Substitutions in a minibinder against an SRPBCC family protein

The target, an SRPBCC family protein from Hyphomicrobiales: MLVLKSSVCVDASPQIVWEYLARVENVTHWVPAINKAWCEDNQSRGEGTVRHCKLDKFAIRETFIEWDEGRSFKYIATGAPMIKSASNRWSLEEINGQTLITSYAEIIVKGGVFGRLLEPMIFLATKYALPNALAPLKYYIETGKAFEGDAKDLPLAAAFC

The starting design, an 84-residue minibinder: DDDDDDDELLAFFDFIWEIFGGMMEDILSGKSFDTSPDNKDPVTAEELKDMEDSLLKALEKMNSPKVKKKIEKMLKAVRKLRKR

Predicted structure:
Amino acid sequence: MLVLKSSVCVDASPQIVWEYLARVENVTHWVPAINKAWCEDNQSRGEGTVRHCKLDKFAIRETFIEWDEGRSFKYIATGAPMIKSASNRWSLEEINGQTLITSYAEIIVKGGVFGRLLEPMIFLATKYALPNALAPLKYYIETGKAFEGDAKDLPLAAAFC
Amino acid sequence: DDDDDDDELLAFFDFIWEIFGGMMEDILSGKSFDTSPDNKDPVTAEELKDMEDSLLKALEKMNSPKVKKKIEKMLKAVRKLRKR
């Protein structure tokens, strides 16, 4: 099991930050790789929500299994190639009028011929991709707009407040 | 004569390659591994070694020519990063 953790400091109250995160199909506004996101049964927040994310070559199904309103949620994801399952917990902490958003990811790689051999690649890819998704998230929450350029043009997002 | 069960591995390597392209651009743009804003270290020498070792083992076990080409491409990129 691979474990990765990343944080970003957002210059907004936890209440404002939560409203951006808690409508979970908003993920398309800050994750460029996701082309389309939708929820089953028109339920877009709360425990039991099921989100579908369509990427170029595969789709991900995410079930929200924990939901602490205003504070955190956790989902289990399936559908990514060579990944048995992944979980991701997003949590908020107020620090001096700002919000620290933390993502805690756990990844279970598929067993079989290459399962363990793919772990270093998956680890590095996730280690790079997870913090790089946080800069567009910060931009989205602080401006109310999806960033339409190359995410690498965004200022470095501080991992602390 | 390619196997249909290779399609998942092909999709995997294509997706991973998109992420690694961005990472390579950042590293090769002249950034030092010993300099990291906010105490972030994007990639360590040990992590690149682990990746190279795993790619070499995967190459030994792979029979599909299409998947082998993806592994070899990734291996070449990792070796280039390790020389920086």

The site centres on a largely hydrophobic helical stretch of the target, from Leu117 to Tyr128, bordered by loops carrying Phe58, Pro81, Met82 and Phe114. The binder meets it mainly with its first two helices. All structures and binding outcomes here are computed by a model rather than measured. Each design adds substitutions to the incumbent, the best binder so far, and is compared with it.

Design 1, Glu8Asp+Phe12Trp+Pro37Tyr, is expected to be a much weaker binder than the starting sequence. In helix 1, Asp8 keeps the salt bridge to target Lys110, and Trp12 touches the same hydrophobic residues as Phe12. Position 37 has no steady contact either way. The binder does lose contacts with target Pro120 and Ala125, perhaps because the larger ring displaces its helices.

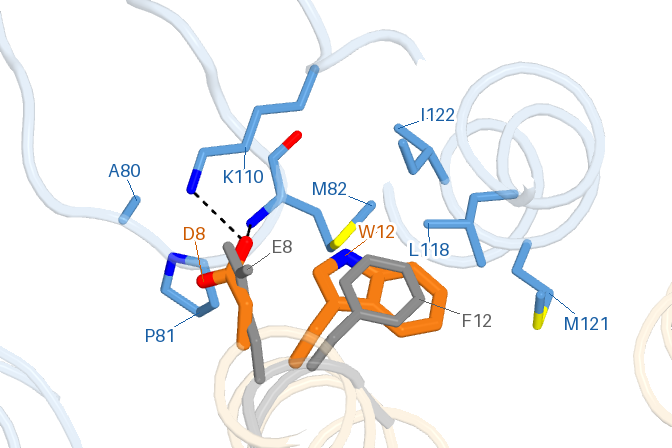
Phe12Trp and Glu8Asp near target Pro81, Met82 and Lys110, with old side chains gray, new ones orange and target residues blue. Only one of the repeated predictions is pictured each time, with dashes for its possible hydrogen bonds; the discussion ignores those that don't recur across predictions.

In design 2, Glu8Trp+Ile19Met+Asp26Met+Asp38Tyr, predicted affinity is far lower. The model cannot place this binder reliably, so its contacts are unknown. Two losses are plausible: tryptophan cannot replace the salt bridge from Glu8 to target Lys110, and methionine is a poor substitute for Asp26 in hydrogen bonding to target Tyr128.

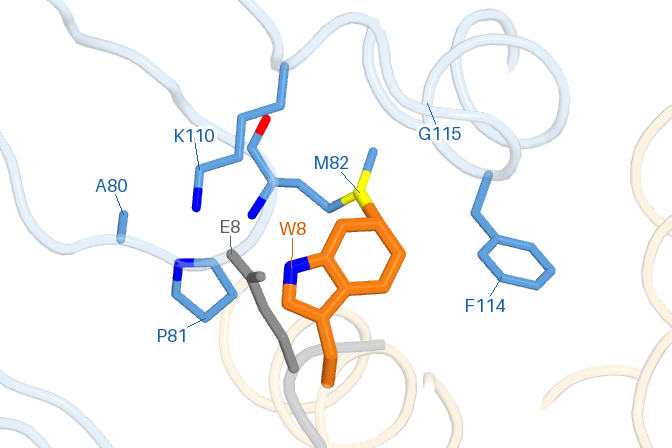
Glu8Trp beside target Pro81, Met82 and Lys110.

Design 3, Met23Gln+Lys40Leu+Leu48Phe+Asp50Glu, sharply reduces predicted binding. Again no dependable arrangement emerges. In the incumbent, Met23 lies against target Tyr128 and Asp50 against target Pro120, while the other two positions contribute little contact. A polar glutamine may suit the aromatic ring less well than methionine does.

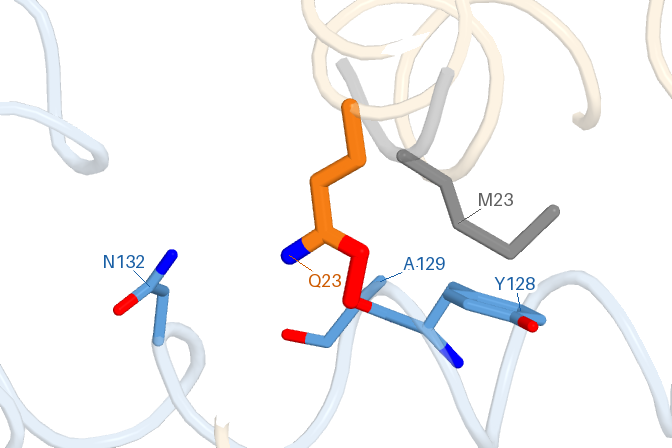
Met23Gln near target Tyr128, Ala129 and Asn132.

With Ile19Leu+Ser54Met+Ala58Phe, design 4 has much lower predicted affinity. Its position on the target is uncertain. Ser54 and Ala58 are small helix 2 residues facing target Leu117, Pro120 and Phe114, so enlarging both may crowd that surface. The change also reshapes residue 19, which sits against target Ala125, Tyr128 and Ala129.

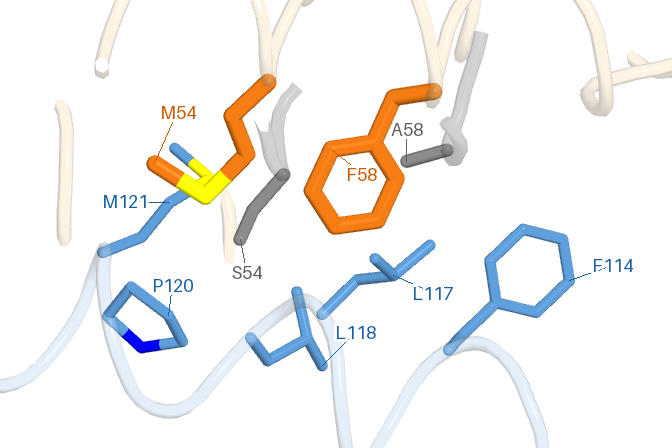
Ala58Phe and Ser54Met opposite target Phe114, Leu117 and Pro120.

Design 5, Asp26Ser+Lys40Gln+Lys61Glu, is expected to be a weaker binder. Ser26 loses the hydrogen bond to target Tyr128, and Gln40 only grazes target Lys127. Lys61 rests against target Val113, Phe114 and Leu117, whereas Glu61 makes only marginal contact. The longer hydrocarbon stem of lysine probably suits that nonpolar patch better.

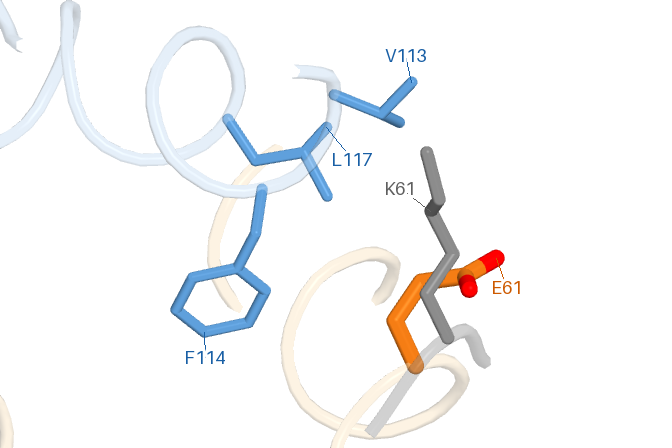
Lys61Glu beside target Val113, Phe114 and Leu117.

Design 6, Phe20Leu+Met51Leu+Ala58Ile, is expected to be a stronger binder. Leu20 keeps target Leu124 and Ala125 and adds Met121, while Leu51 retains the contacts of methionine with Met121 and Leu124. Ile58 reaches target Leu117 as well as Phe114, and binder Ile16 now meets target Met121. These aliphatic side chains appear to fit the hydrophobic helix more closely, although their separate contributions are unknown. This design becomes the incumbent, and all three substitutions carry forward.

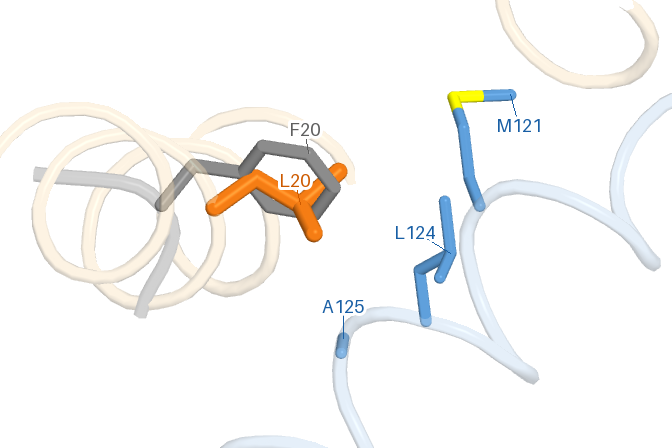
Phe20Leu against target Met121, Leu124 and Ala125.

For design 7, Phe15Met+Leu20Glu+Asp26Glu+Ile58Ala, predicted binding is greatly reduced. Met15 trades target Leu55 for Pro81, and Ala58 largely withdraws from target Phe114 and Leu117. Glu20 hydrogen bonds to the backbone of target Ala125 but loses Met121, and a charge in such nonpolar surroundings is probably costly. Glu26 keeps the hydrogen bond to target Tyr128 but lacks the salt bridge that Asp26 makes to target Lys152 in the incumbent.

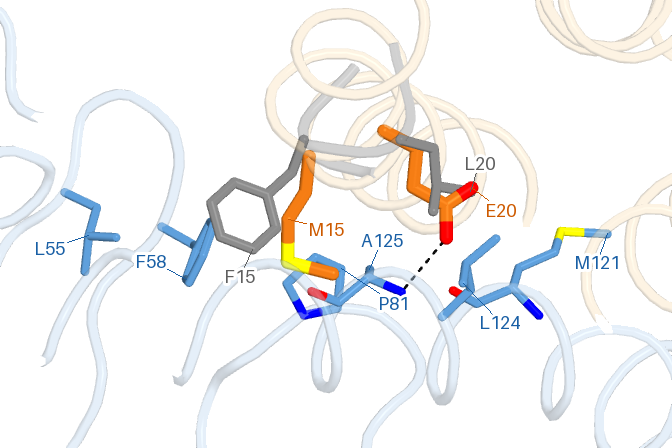
Leu20Glu and Phe15Met with target Leu55, Phe58, Met121, Leu124 and Ala125.

Predicted affinity is far lower for design 8, Phe12Asp+Gly22Ser+Asn39Leu+Asp41Pro. Phe12 nestles among target Pro81, Met82, Leu118, Met121 and Ile122, but the small, charged Asp12 holds none of them. The binder moves, and its Glu8 leaves target Pro81 and Met82. Ser22 has no steady partner. Leu39 and Pro41 pick up target Leu156 and Lys127, respectively, which seemingly cannot make up for the vacated pocket.

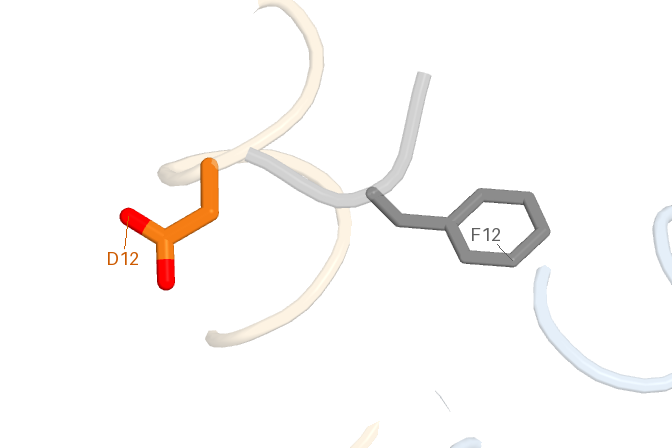
Phe12Asp, with the old binder laid onto the new pose and no target residue close enough to draw.

Design 9, Lys31Gln+Pro42Glu+Val43Met+Ile58Leu, has lower predicted affinity. Leu58 keeps the contacts of isoleucine and adds target Leu118, so the cost may lie in the binder's loop. There, Gln31 loses the hydrogen bond to the backbone of target Lys152, and residues 42 and 43 switch from target Lys127 and Leu124 to Tyr128. Binder Asp26 loses its own hold on that tyrosine.

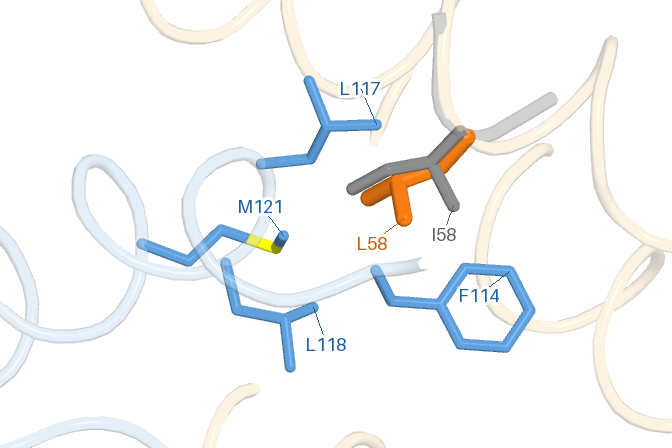
Ile58Leu among target Phe114, Leu117 and Leu118.

Design 10, Asp26Glu+Asp50Glu+Leu51Phe+Leu55Phe, is expected to bind much more weakly. Glu26 again lacks the salt bridge to target Lys152, and Glu50 draws back from target Pro120. Both phenylalanines keep the partners of the leucines they replace, including target Met121, but binder Ile16 and Leu20 lose that methionine. The added bulk on helix 2 may push helix 1 away from it.

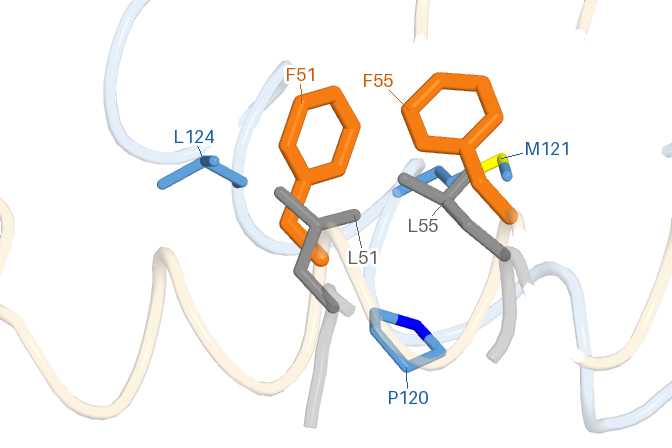
Leu51Phe and Leu55Phe opposite target Pro120, Met121 and Leu124.

In design 11, Ile16Met+Gly30Thr+Ala45Pro+Arg84Gln, predicted binding is improved. Ile16 touches only target Met121, whereas the longer, flexible Met16 also reaches Ile122 and Ala125. The other three positions have no steady target contact before or after. Binder Thr35 gains target Tyr128 and a backbone hydrogen bond to target Asn132, while binder Leu20 loses target Met121. Better filling by Met16 is a plausible explanation, but indirect effects of the other substitutions cannot be excluded. All four carry forward in the new incumbent.

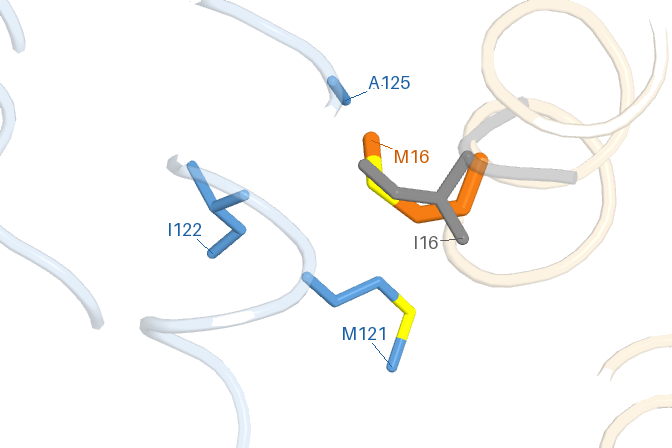
Ile16Met against target Met121, Ile122 and Ala125.

Design 12, Ala11Pro+Phe15Arg+Leu20Ile+Lys57Arg, shows a steep fall in predicted affinity. The model finds no trustworthy placement for it. Proline may distort helix 1 where Ala11 meets target Pro81, and arginine puts a charge where Phe15 lies against target Leu55 and Phe58. The milder changes, facing target Leu124 and Leu117, cannot be judged separately.

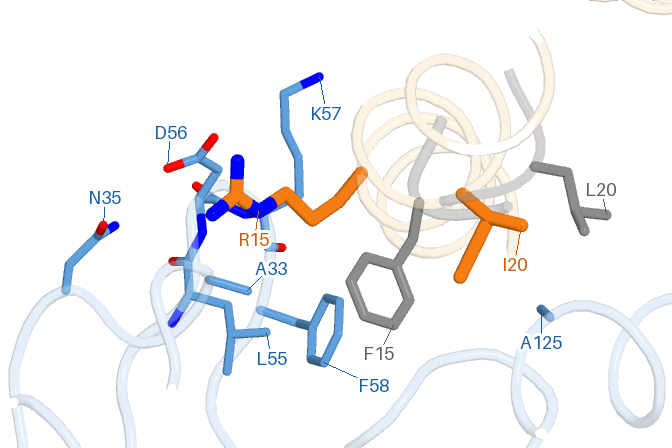
Leu20Ile and Phe15Arg, with the variant laid onto the earlier design's pose, near target Leu55, Phe58 and Ala125.

Design 13, Asp26Asn+Glu47Ile+Leu51Lys, is expected to be a far weaker binder. Asn26 loses the hydrogen bond to target Tyr128, and Ile47 keeps target Phe123 but gives up Leu124 and the salt bridge to Lys127. Lys51 leaves target Met121 and Leu124 to pair with target Glu119. The binder shifts, and its Phe12 and Met16 lose target Ile122, suggesting that the new ion pair comes at the expense of hydrophobic fit.

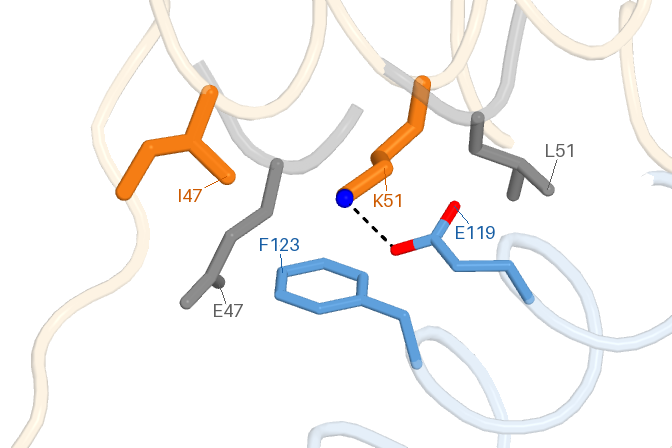
Leu51Lys and Glu47Ile near target Glu119 and Phe123, with the old binder laid onto the new pose.

Predicted binding is reduced in design 14, Glu8Gln+Glu18Val+Asp34Gly+Met62Asn. Gln8 replaces the salt bridge to target Lys110 with a hydrogen bond and leaves target Pro81 and Met82. Asn62 loses the contact of methionine with target Phe114. Val18 removes a negative charge near target Asp56, but any relief appears to be outweighed. Position 34 has no steady contact in either form, although nearby Pro37 loses target Pro131 and Ala135.

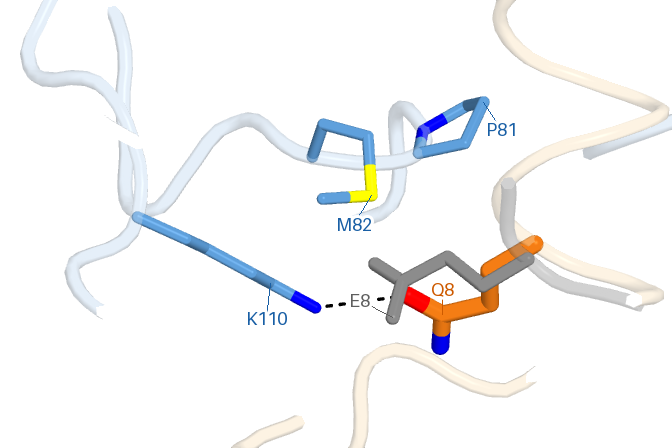
Glu8Gln beside target Pro81, Met82 and Lys110.

Design 15, Phe12Trp+Leu20Phe+Pro37Gly, has much lower predicted affinity. Trp12 again keeps the partners of phenylalanine, and Phe20 exchanges target Ala125 for Met121. Binder Met16 loses target Ile122, possibly through crowding by the larger rings. In the incumbent, Pro37 touches target Pro131 and Ala135 and forms a backbone hydrogen bond with Ala157. Flexible Gly37 retains none of these.

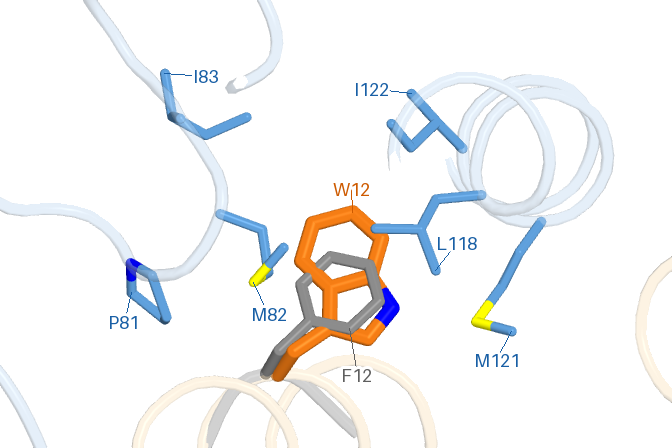
Phe12Trp among target Pro81, Met82, Leu118, Met121 and Ile122.

With Met23Ser+Pro42Thr+Ile58Val, design 16 is expected to bind far more weakly. Val58 and Thr42 preserve the contacts of their predecessors. Ser23 hydrogen bonds to target Tyr128 but no longer reaches Leu124. The binder repositions, with its Ile19 losing the tyrosine and its Asp26 losing the hydrogen bond to it. A longer nonpolar residue at 23 may help hold this end of helix 1 in place.

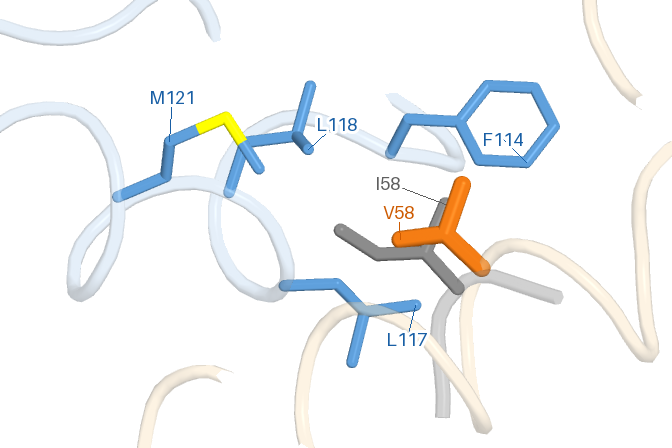
Ile58Val opposite target Phe114, Leu117 and Leu118.

Design 17, Leu9Arg+Phe12Tyr+Asp41Gln, greatly reduces predicted binding. Arg9 keeps target Met82 but loses Phe114, and Tyr12 swaps target Leu118 and Met121 for Phe58 and Ile83. Gln41 gives up the salt bridge to target Lys127 for a hydrogen bond to the backbone of target Lys5. The binder sits differently, and its Glu8 loses target Met82 and Lys110. The added polar groups probably suit this hydrophobic region poorly.

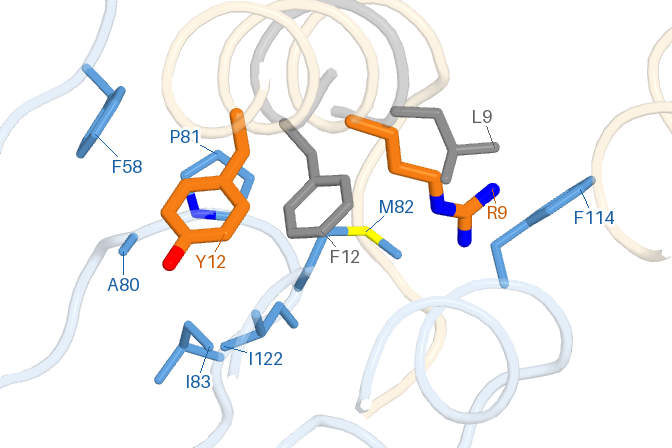
Phe12Tyr and Leu9Arg near target Phe58, Met82, Ile83 and Phe114.

The best design overall is design 11, which combines Phe20Leu+Met51Leu+Ala58Ile with Ile16Met+Gly30Thr+Ala45Pro+Arg84Gln. Its predicted affinity is far higher than that of the starting design, and its interface is modelled with confidence.

Its sequence: DDDDDDDELLAFFDFMWEILGGMMEDILSTKSFDTSPDNKDPVTPEELKDLEDSLLKILEKMNSPKVKKKIEKMLKAVRKLRKQ

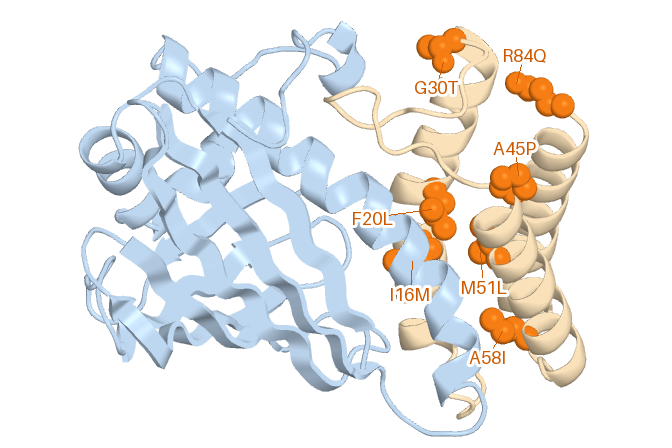
The whole final complex, with the target pale blue, the binder pale orange and side chains that differ from the start as orange spheres.

Because substitutions were always made in groups, preferences at single positions remain inferences. The predictions favor a closely fitted hydrophobic face, with binder Phe12 in the pocket between target Met82 and Ile122, and Phe15 against target Leu55 and Phe58. They favor medium-sized nonpolar residues along the target's helix, namely Met16, Ile19, Leu20, Met23, Leu51 and Leu55, with Leu9, Ile58 and Met62 covering target Phe114.

Around the rim, the predictions favor acidic partners: Glu8 for target Lys110, Asp41 and Glu47 for target Lys127, and Asp26 for target Tyr128. Prolines at binder positions 37 and 42 accompany the loop's backbone hydrogen bonds to the target. The changes to avoid, on this computed evidence, are charged or polar residues in the hydrophobic face, any departure from phenylalanine at 12, added aromatic bulk on helix 2, and loss of the rim's acidic groups.